User: An arginine on a target helix meets both a loop and a helix of my 63-residue minibinder. The target is a DUF6950 domain-containing protein from Burkholderiales.

Target: MTELDDFVNARRAIPFEYFQHDCAHVAADWVKARTGHDALAPLRGEGAPLDGGSLLRALRFVRQAGGGADARASFIAAGEFLLGPARPGLTARRGDVVLARSGAKVGRVSGYSFGICTGAHVVAPGTDRLEFLPITSAEAAWSL

Starting binder: QHFHLFPGFFFLIDGGDVNDVEGDYKAGLEAFDLAEKQPGFEMTPALQKIKDQIKKEYEEVRQ

Model: That is target Arg63. All structures and binding outcomes here are computed predictions, not measurements. Each candidate carries binder mutations and is compared with the parent sequence, the best design so far.

User: Binder Asp24 forms a salt bridge with target Arg63. How does Asp24→Glu affect binding strength?

Model: Predicted strength is unaffected. Glu24 keeps the bridge, suggesting either acid can reach. Asp24 stays.

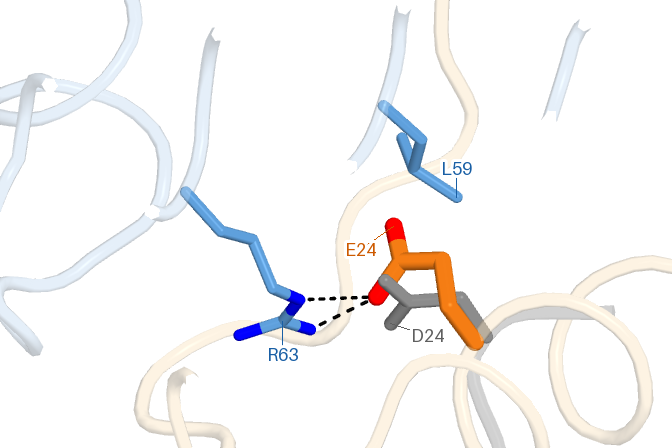
Asp24→Glu, with the old side chain gray, the new orange, and target Leu59 and Arg63 blue. Only one of the repeated predictions is pictured each time, with dashes for its possible hydrogen bonds; the text counts only contacts that most of the models share.

User: Binder loop residue Leu5 grazes target Val106 and Thr127. What does Leu5→Val do to the interaction?

Model: Nothing notable; the modelled interaction holds. Valine makes no lasting contact, so leucine probably contributes little. Leu5 stays.

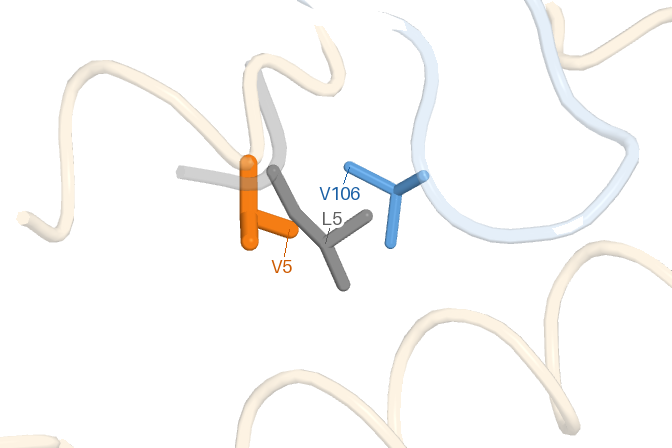
Leu5→Val beside target Val106.

User: Val61, in the binder's second helix, rests against target Leu56. Does Val61→Ile hold the target more firmly?

Model: No, just as firmly in the prediction. Isoleucine meets the same leucine, its extra carbon apparently adding little. Val61 stays.

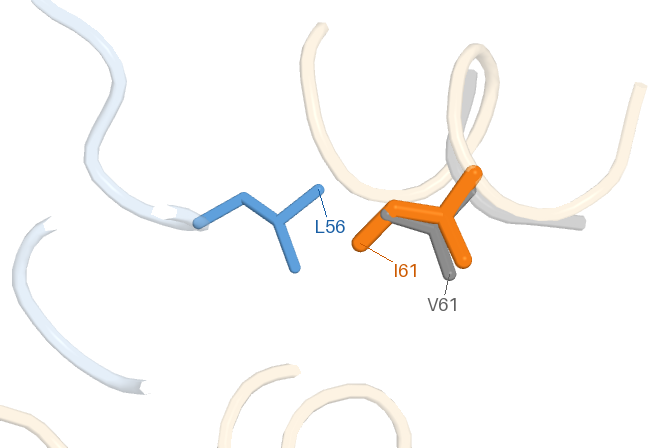
Val61→Ile beside target Leu56.

User: Does Leu5→Thr, replacing that light touch on target Val106 and Thr127, outperform the parent sequence?

Model: No, they are predicted to perform alike. Threonine meets target Gly103, while binder Phe6 loses some packing, possibly an even trade. Leu5 stays.

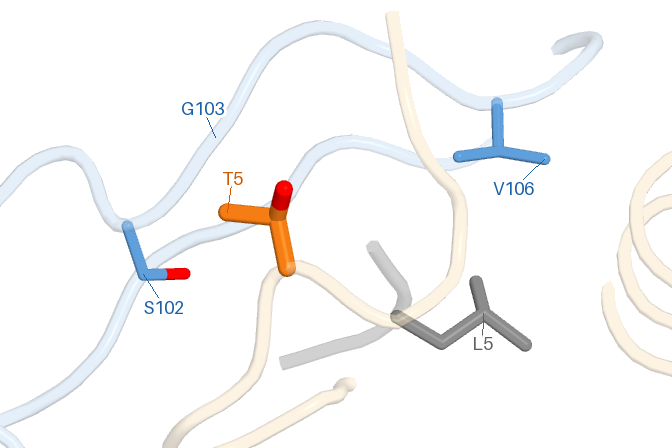
Leu5→Thr with target Ser102, Gly103 and Val106.

User: Gly23, in the binder's first helix, scarcely reaches target Arg108. What is the impact of Gly23→Glu?

Model: Predicted binding strength increases. Glu23 forms a salt bridge with that arginine, and binder Phe10 and Phe11 gain hydrophobic contacts. Charge pairing likely helps, and glutamate also suits a helix better than glycine. Glu23 joins the parent sequence.

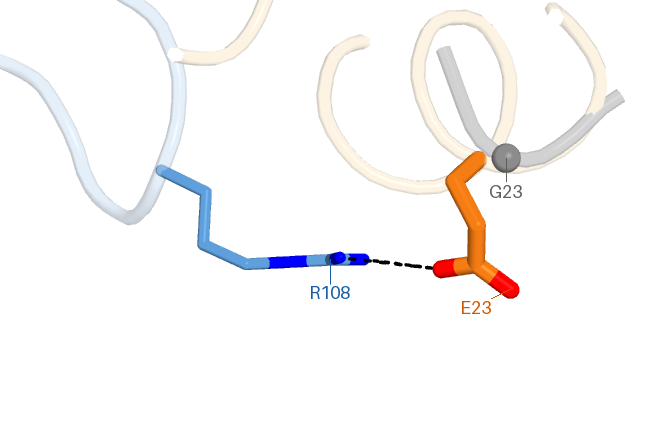
Gly23→Glu beside target Arg108.

User: Binder loop residue Phe10 lies against target Ala58, Leu59, Val62 and Phe75. The binder's second-helix Glu57 hydrogen-bonds to the backbone of target Leu55 and Leu56. What do Phe10→Leu and Glu57→Met do together?

Model: They loosen the predicted interaction. Leu10 retains only target Leu59 and Phe75, and Met57 has no stable partner. Lost packing, lost hydrogen bonds or both could be responsible. Neither mutation is kept.

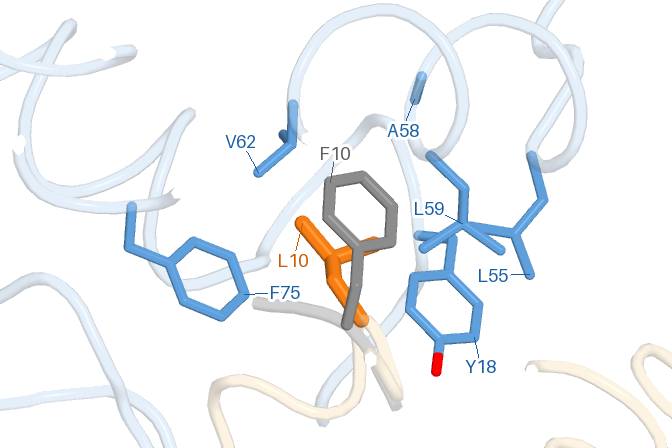
Phe10→Leu with target Ala58, Leu59, Val62 and Phe75.

User: Binder Leu5 still skims target Val106 and Thr127. Does Leu5→Phe bind more firmly?

Model: No, just as firmly, by prediction. The ring meets target Val106 and its backbone hydrogen-bonds to target Thr127. With valine and threonine also neutral, this position seems tolerant. Leu5 stays.

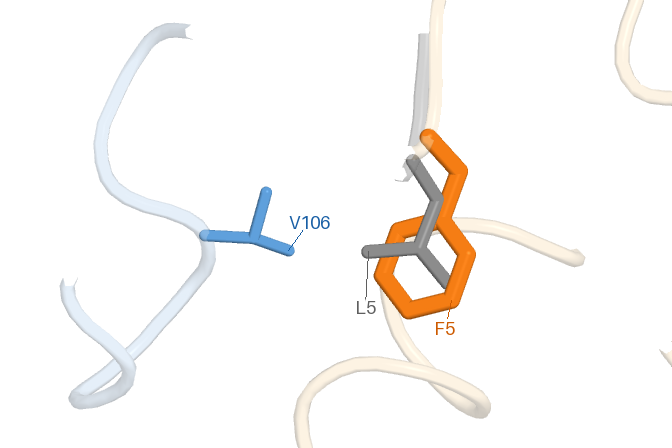
Leu5→Phe beside target Val106.

User: The binder's first-helix Tyr25 touches target Leu56 and Leu59, hydrogen-bonding to the former's backbone. Does Tyr25→Leu outperform the parent sequence?

Model: Yes, it is predicted to. Leu25 keeps only the contact with target Leu59, so contacts alone don't explain the gain. Perhaps a smaller, nonpolar side chain fits this leucine-rich helix more easily. Leu25 is carried forward.

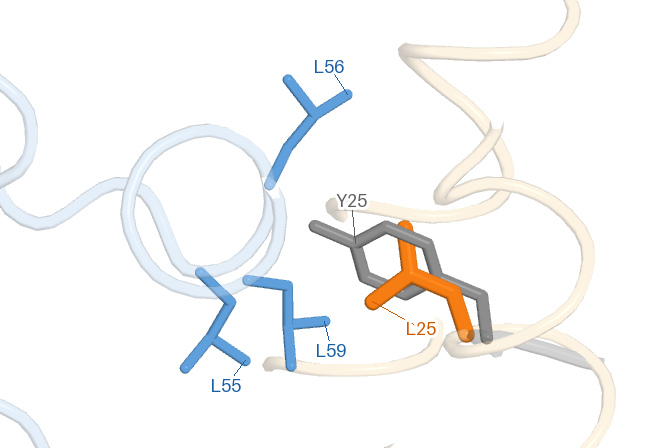
Tyr25→Leu with target Leu55, Leu56 and Leu59.

User: Binder loop residue Phe9 contacts target Tyr18, Phe19, Asp22, Ala24 and Ala58. How does Phe9→Met affect binding?

Model: Computed strength is unaffected. Methionine touches target Tyr18 and hydrogen-bonds to it through its own backbone, so the ring appears dispensable. Phe9 stays.

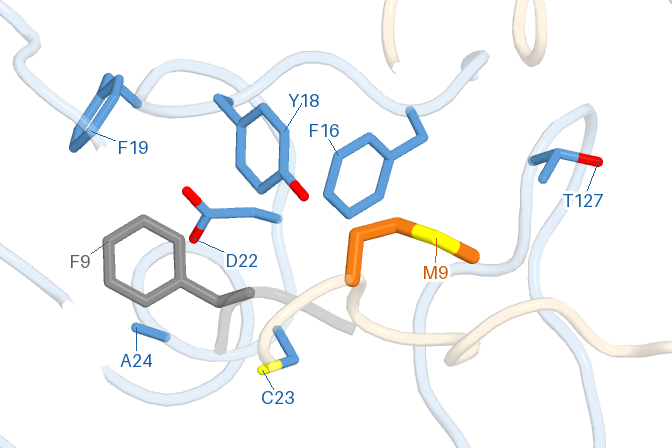
Phe9→Met with target Tyr18, Phe19, Asp22 and Ala24.

User: Binder loop residue Ile13 leans on target Arg108, and its backbone hydrogen-bonds to target Arg63. What does Ile13→Gln do?

Model: The predicted interaction holds. Glutamine keeps the backbone bond and swaps packing for a hydrogen bond to target Arg108, seemingly of similar value. Ile13 stays.

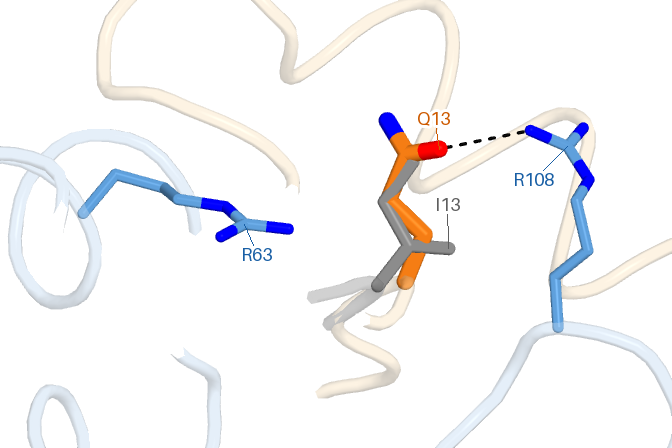
Ile13→Gln with target Arg63 and Arg108.

User: Binder loop residue Leu12 sits against target Val62, Arg63, Ala71 and Phe75, while the binder's second-helix Ile54 brushes target Tyr18 and Leu55. Do Leu12→Phe and Ile54→Phe together grip more firmly?

Model: No, the expected grip is the same. Phe12 adds target Ser74 and a backbone hydrogen bond with target Ser110, and Phe54 settles against target Tyr18 and Leu55. Binder Phe9 loses packing, perhaps offsetting this. Neither is kept.

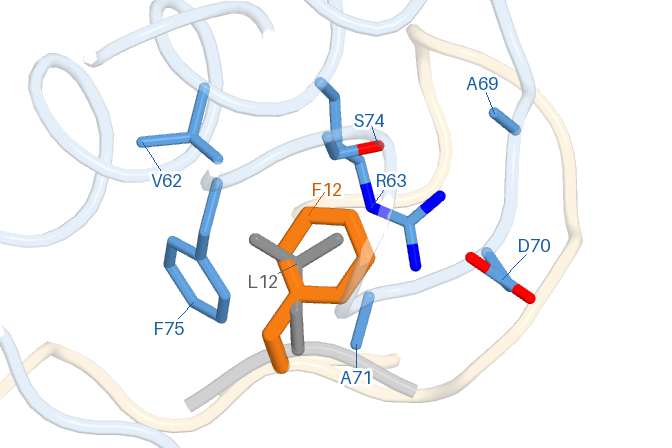
Leu12→Phe with target Val62, Arg63, Ala71, Ser74 and Phe75.

User: Binder Ile13 still contacts target Arg63 and Arg108. Does the Ile13→Arg candidate outperform the parent sequence?

Model: Yes, it outperforms in predicted binding. Arg13 keeps the backbone bond and packing, but puts positive charge near both arginines, so its own contacts don't explain the result. The benefit may lie nearby: binder Phe10 gains target Leu55, binder Leu12 gains target Leu59, and binder Asp14 gains a backbone hydrogen bond with target Ala71. Arg13 is kept.

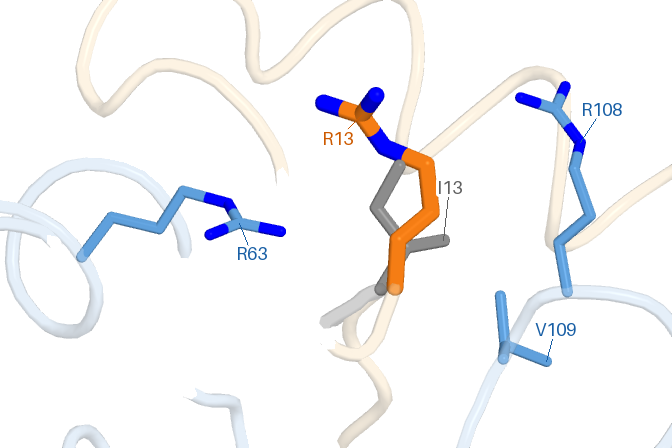
Ile13→Arg with target Arg63, Arg108 and Val109.

User: The binder's first-helix Ala31 touches target Val106. What is the impact of Ala31→Asn?

Model: Predicted binding strength decreases. Asparagine hydrogen-bonds to that valine's backbone and also reaches target Val109, while contacts shift elsewhere. Placing a larger, polar group against valines may cost more than the bond returns. Ala31 stays.

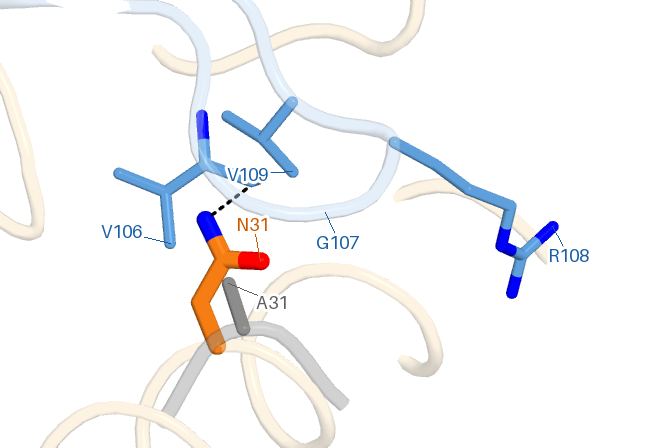
Ala31→Asn with target Val106, Gly107, Arg108 and Val109.

User: Binder loop residue Phe11 contacts target Leu55 and Val109, and the binder's second-helix Gln53 contacts target Tyr18. What do Phe11→Pro and Gln53→Arg do?

Model: They tighten the modelled interaction. Pro11 lies against target Leu59 and Val109, while Arg53 keeps target Tyr18 and hydrogen-bonds to the backbone of target Gly53. Proline may stiffen the loop and arginine may supply reach, but neither can be credited alone. Both are carried forward.

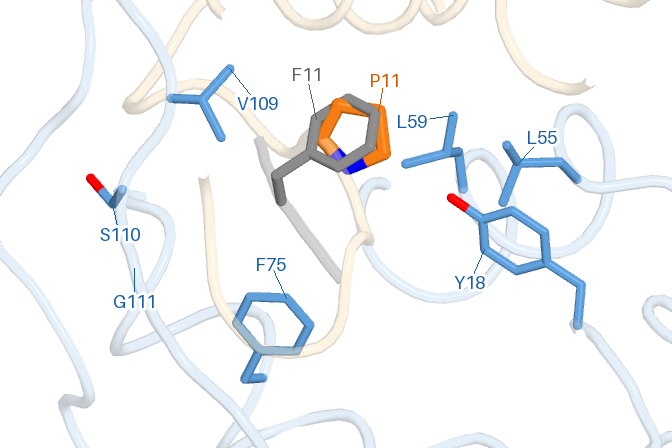
Phe11→Pro with target Leu55, Leu59 and Val109.

User: Binder loop residue His4 rests on target Glu131, and the binder's first-helix Leu34 grazes target Val106 and Gly107. Do His4→Asn and Leu34→Glu bind the target more firmly?

Model: No, just as firmly, as modelled. Asn4 hydrogen-bonds to target Thr127 and Glu131, while Glu34 hardly engages. The new bonds may merely replace bonds to water. Neither mutation is kept.

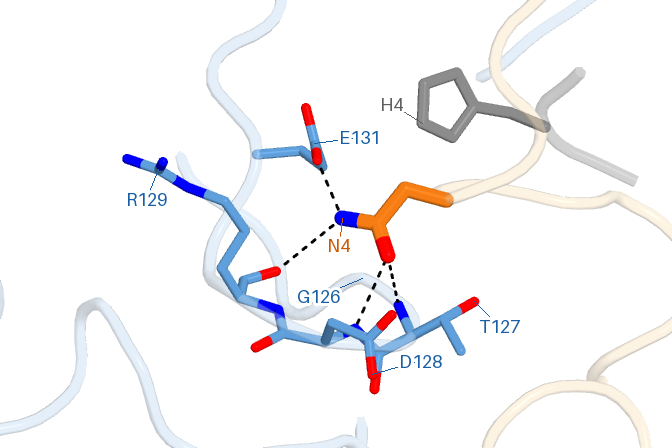
His4→Asn, with the old binder overlaid on the new pose, near target Thr127 and Glu131.

User: With binder His4 still against target Glu131, does His4→Asn alone outperform the parent sequence?

Model: No, predicted binding is alike. Asn4 now only brushes that glutamate, suggesting its hydrogen bonds in the paired candidate are not dependable. His4 stays.

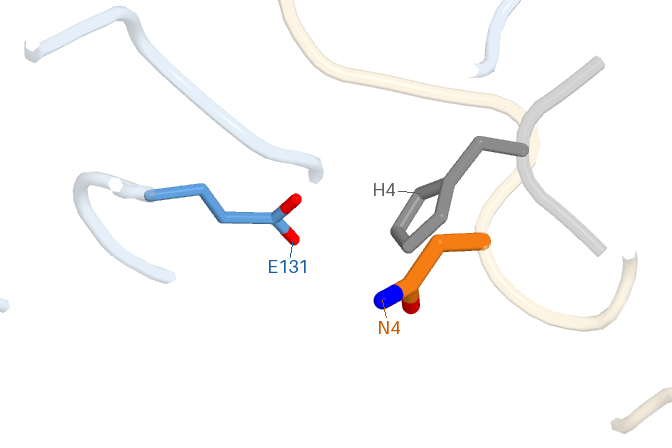
His4→Asn beside target Glu131.

User: Which design is best overall?

Model: The one combining Gly23→Glu, Tyr25→Leu, Ile13→Arg, Phe11→Pro and Gln53→Arg. Its predicted binding is far better than the starting binder's, and its interface is modelled with confidence.

Final binder: QHFHLFPGFFPLRDGGDVNDVEEDLKAGLEAFDLAEKQPGFEMTPALQKIKDRIKKEYEEVRQ

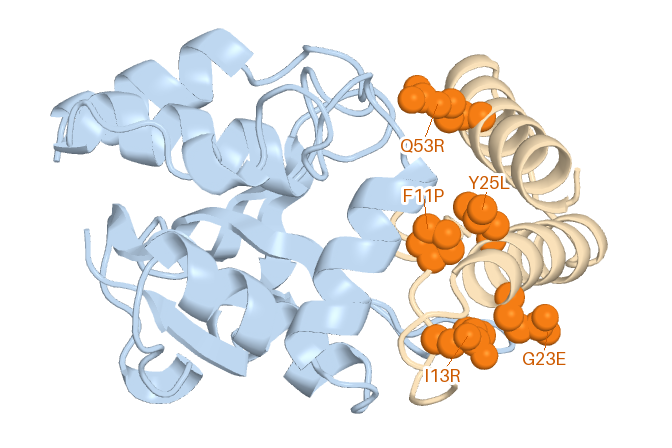
The final complex, with the target pale blue, the binder pale orange and side chains that differ from the start as orange spheres.

User: What does this target want from a binder?

Model: The predictions favor a hydrophobic center. Binder Phe10, Pro11 and Leu12 together cover target Leu55, Leu59, Val62, Phe75 and Val109. Binder Val21, Leu25 and Val61 line the target's leucine-rich helix, with leucine preferred to tyrosine at 25.

Around that center, they favor acids facing the target's basic residues: binder Asp24 for Arg63, binder Glu23 and Glu30 for Arg108, and binder Asp14 for Lys105. Binder Arg53 and Glu57 supply hydrogen bonds to the target's backbone, and arginine is favored at binder position 13 despite neighboring positive charge.

The substitutions tried at binder positions 4, 5, 9 and 61 offer little. The predictions favor keeping binder position 31 small and nonpolar, and avoiding the combined loss of the ring at 10 and the acid at 57.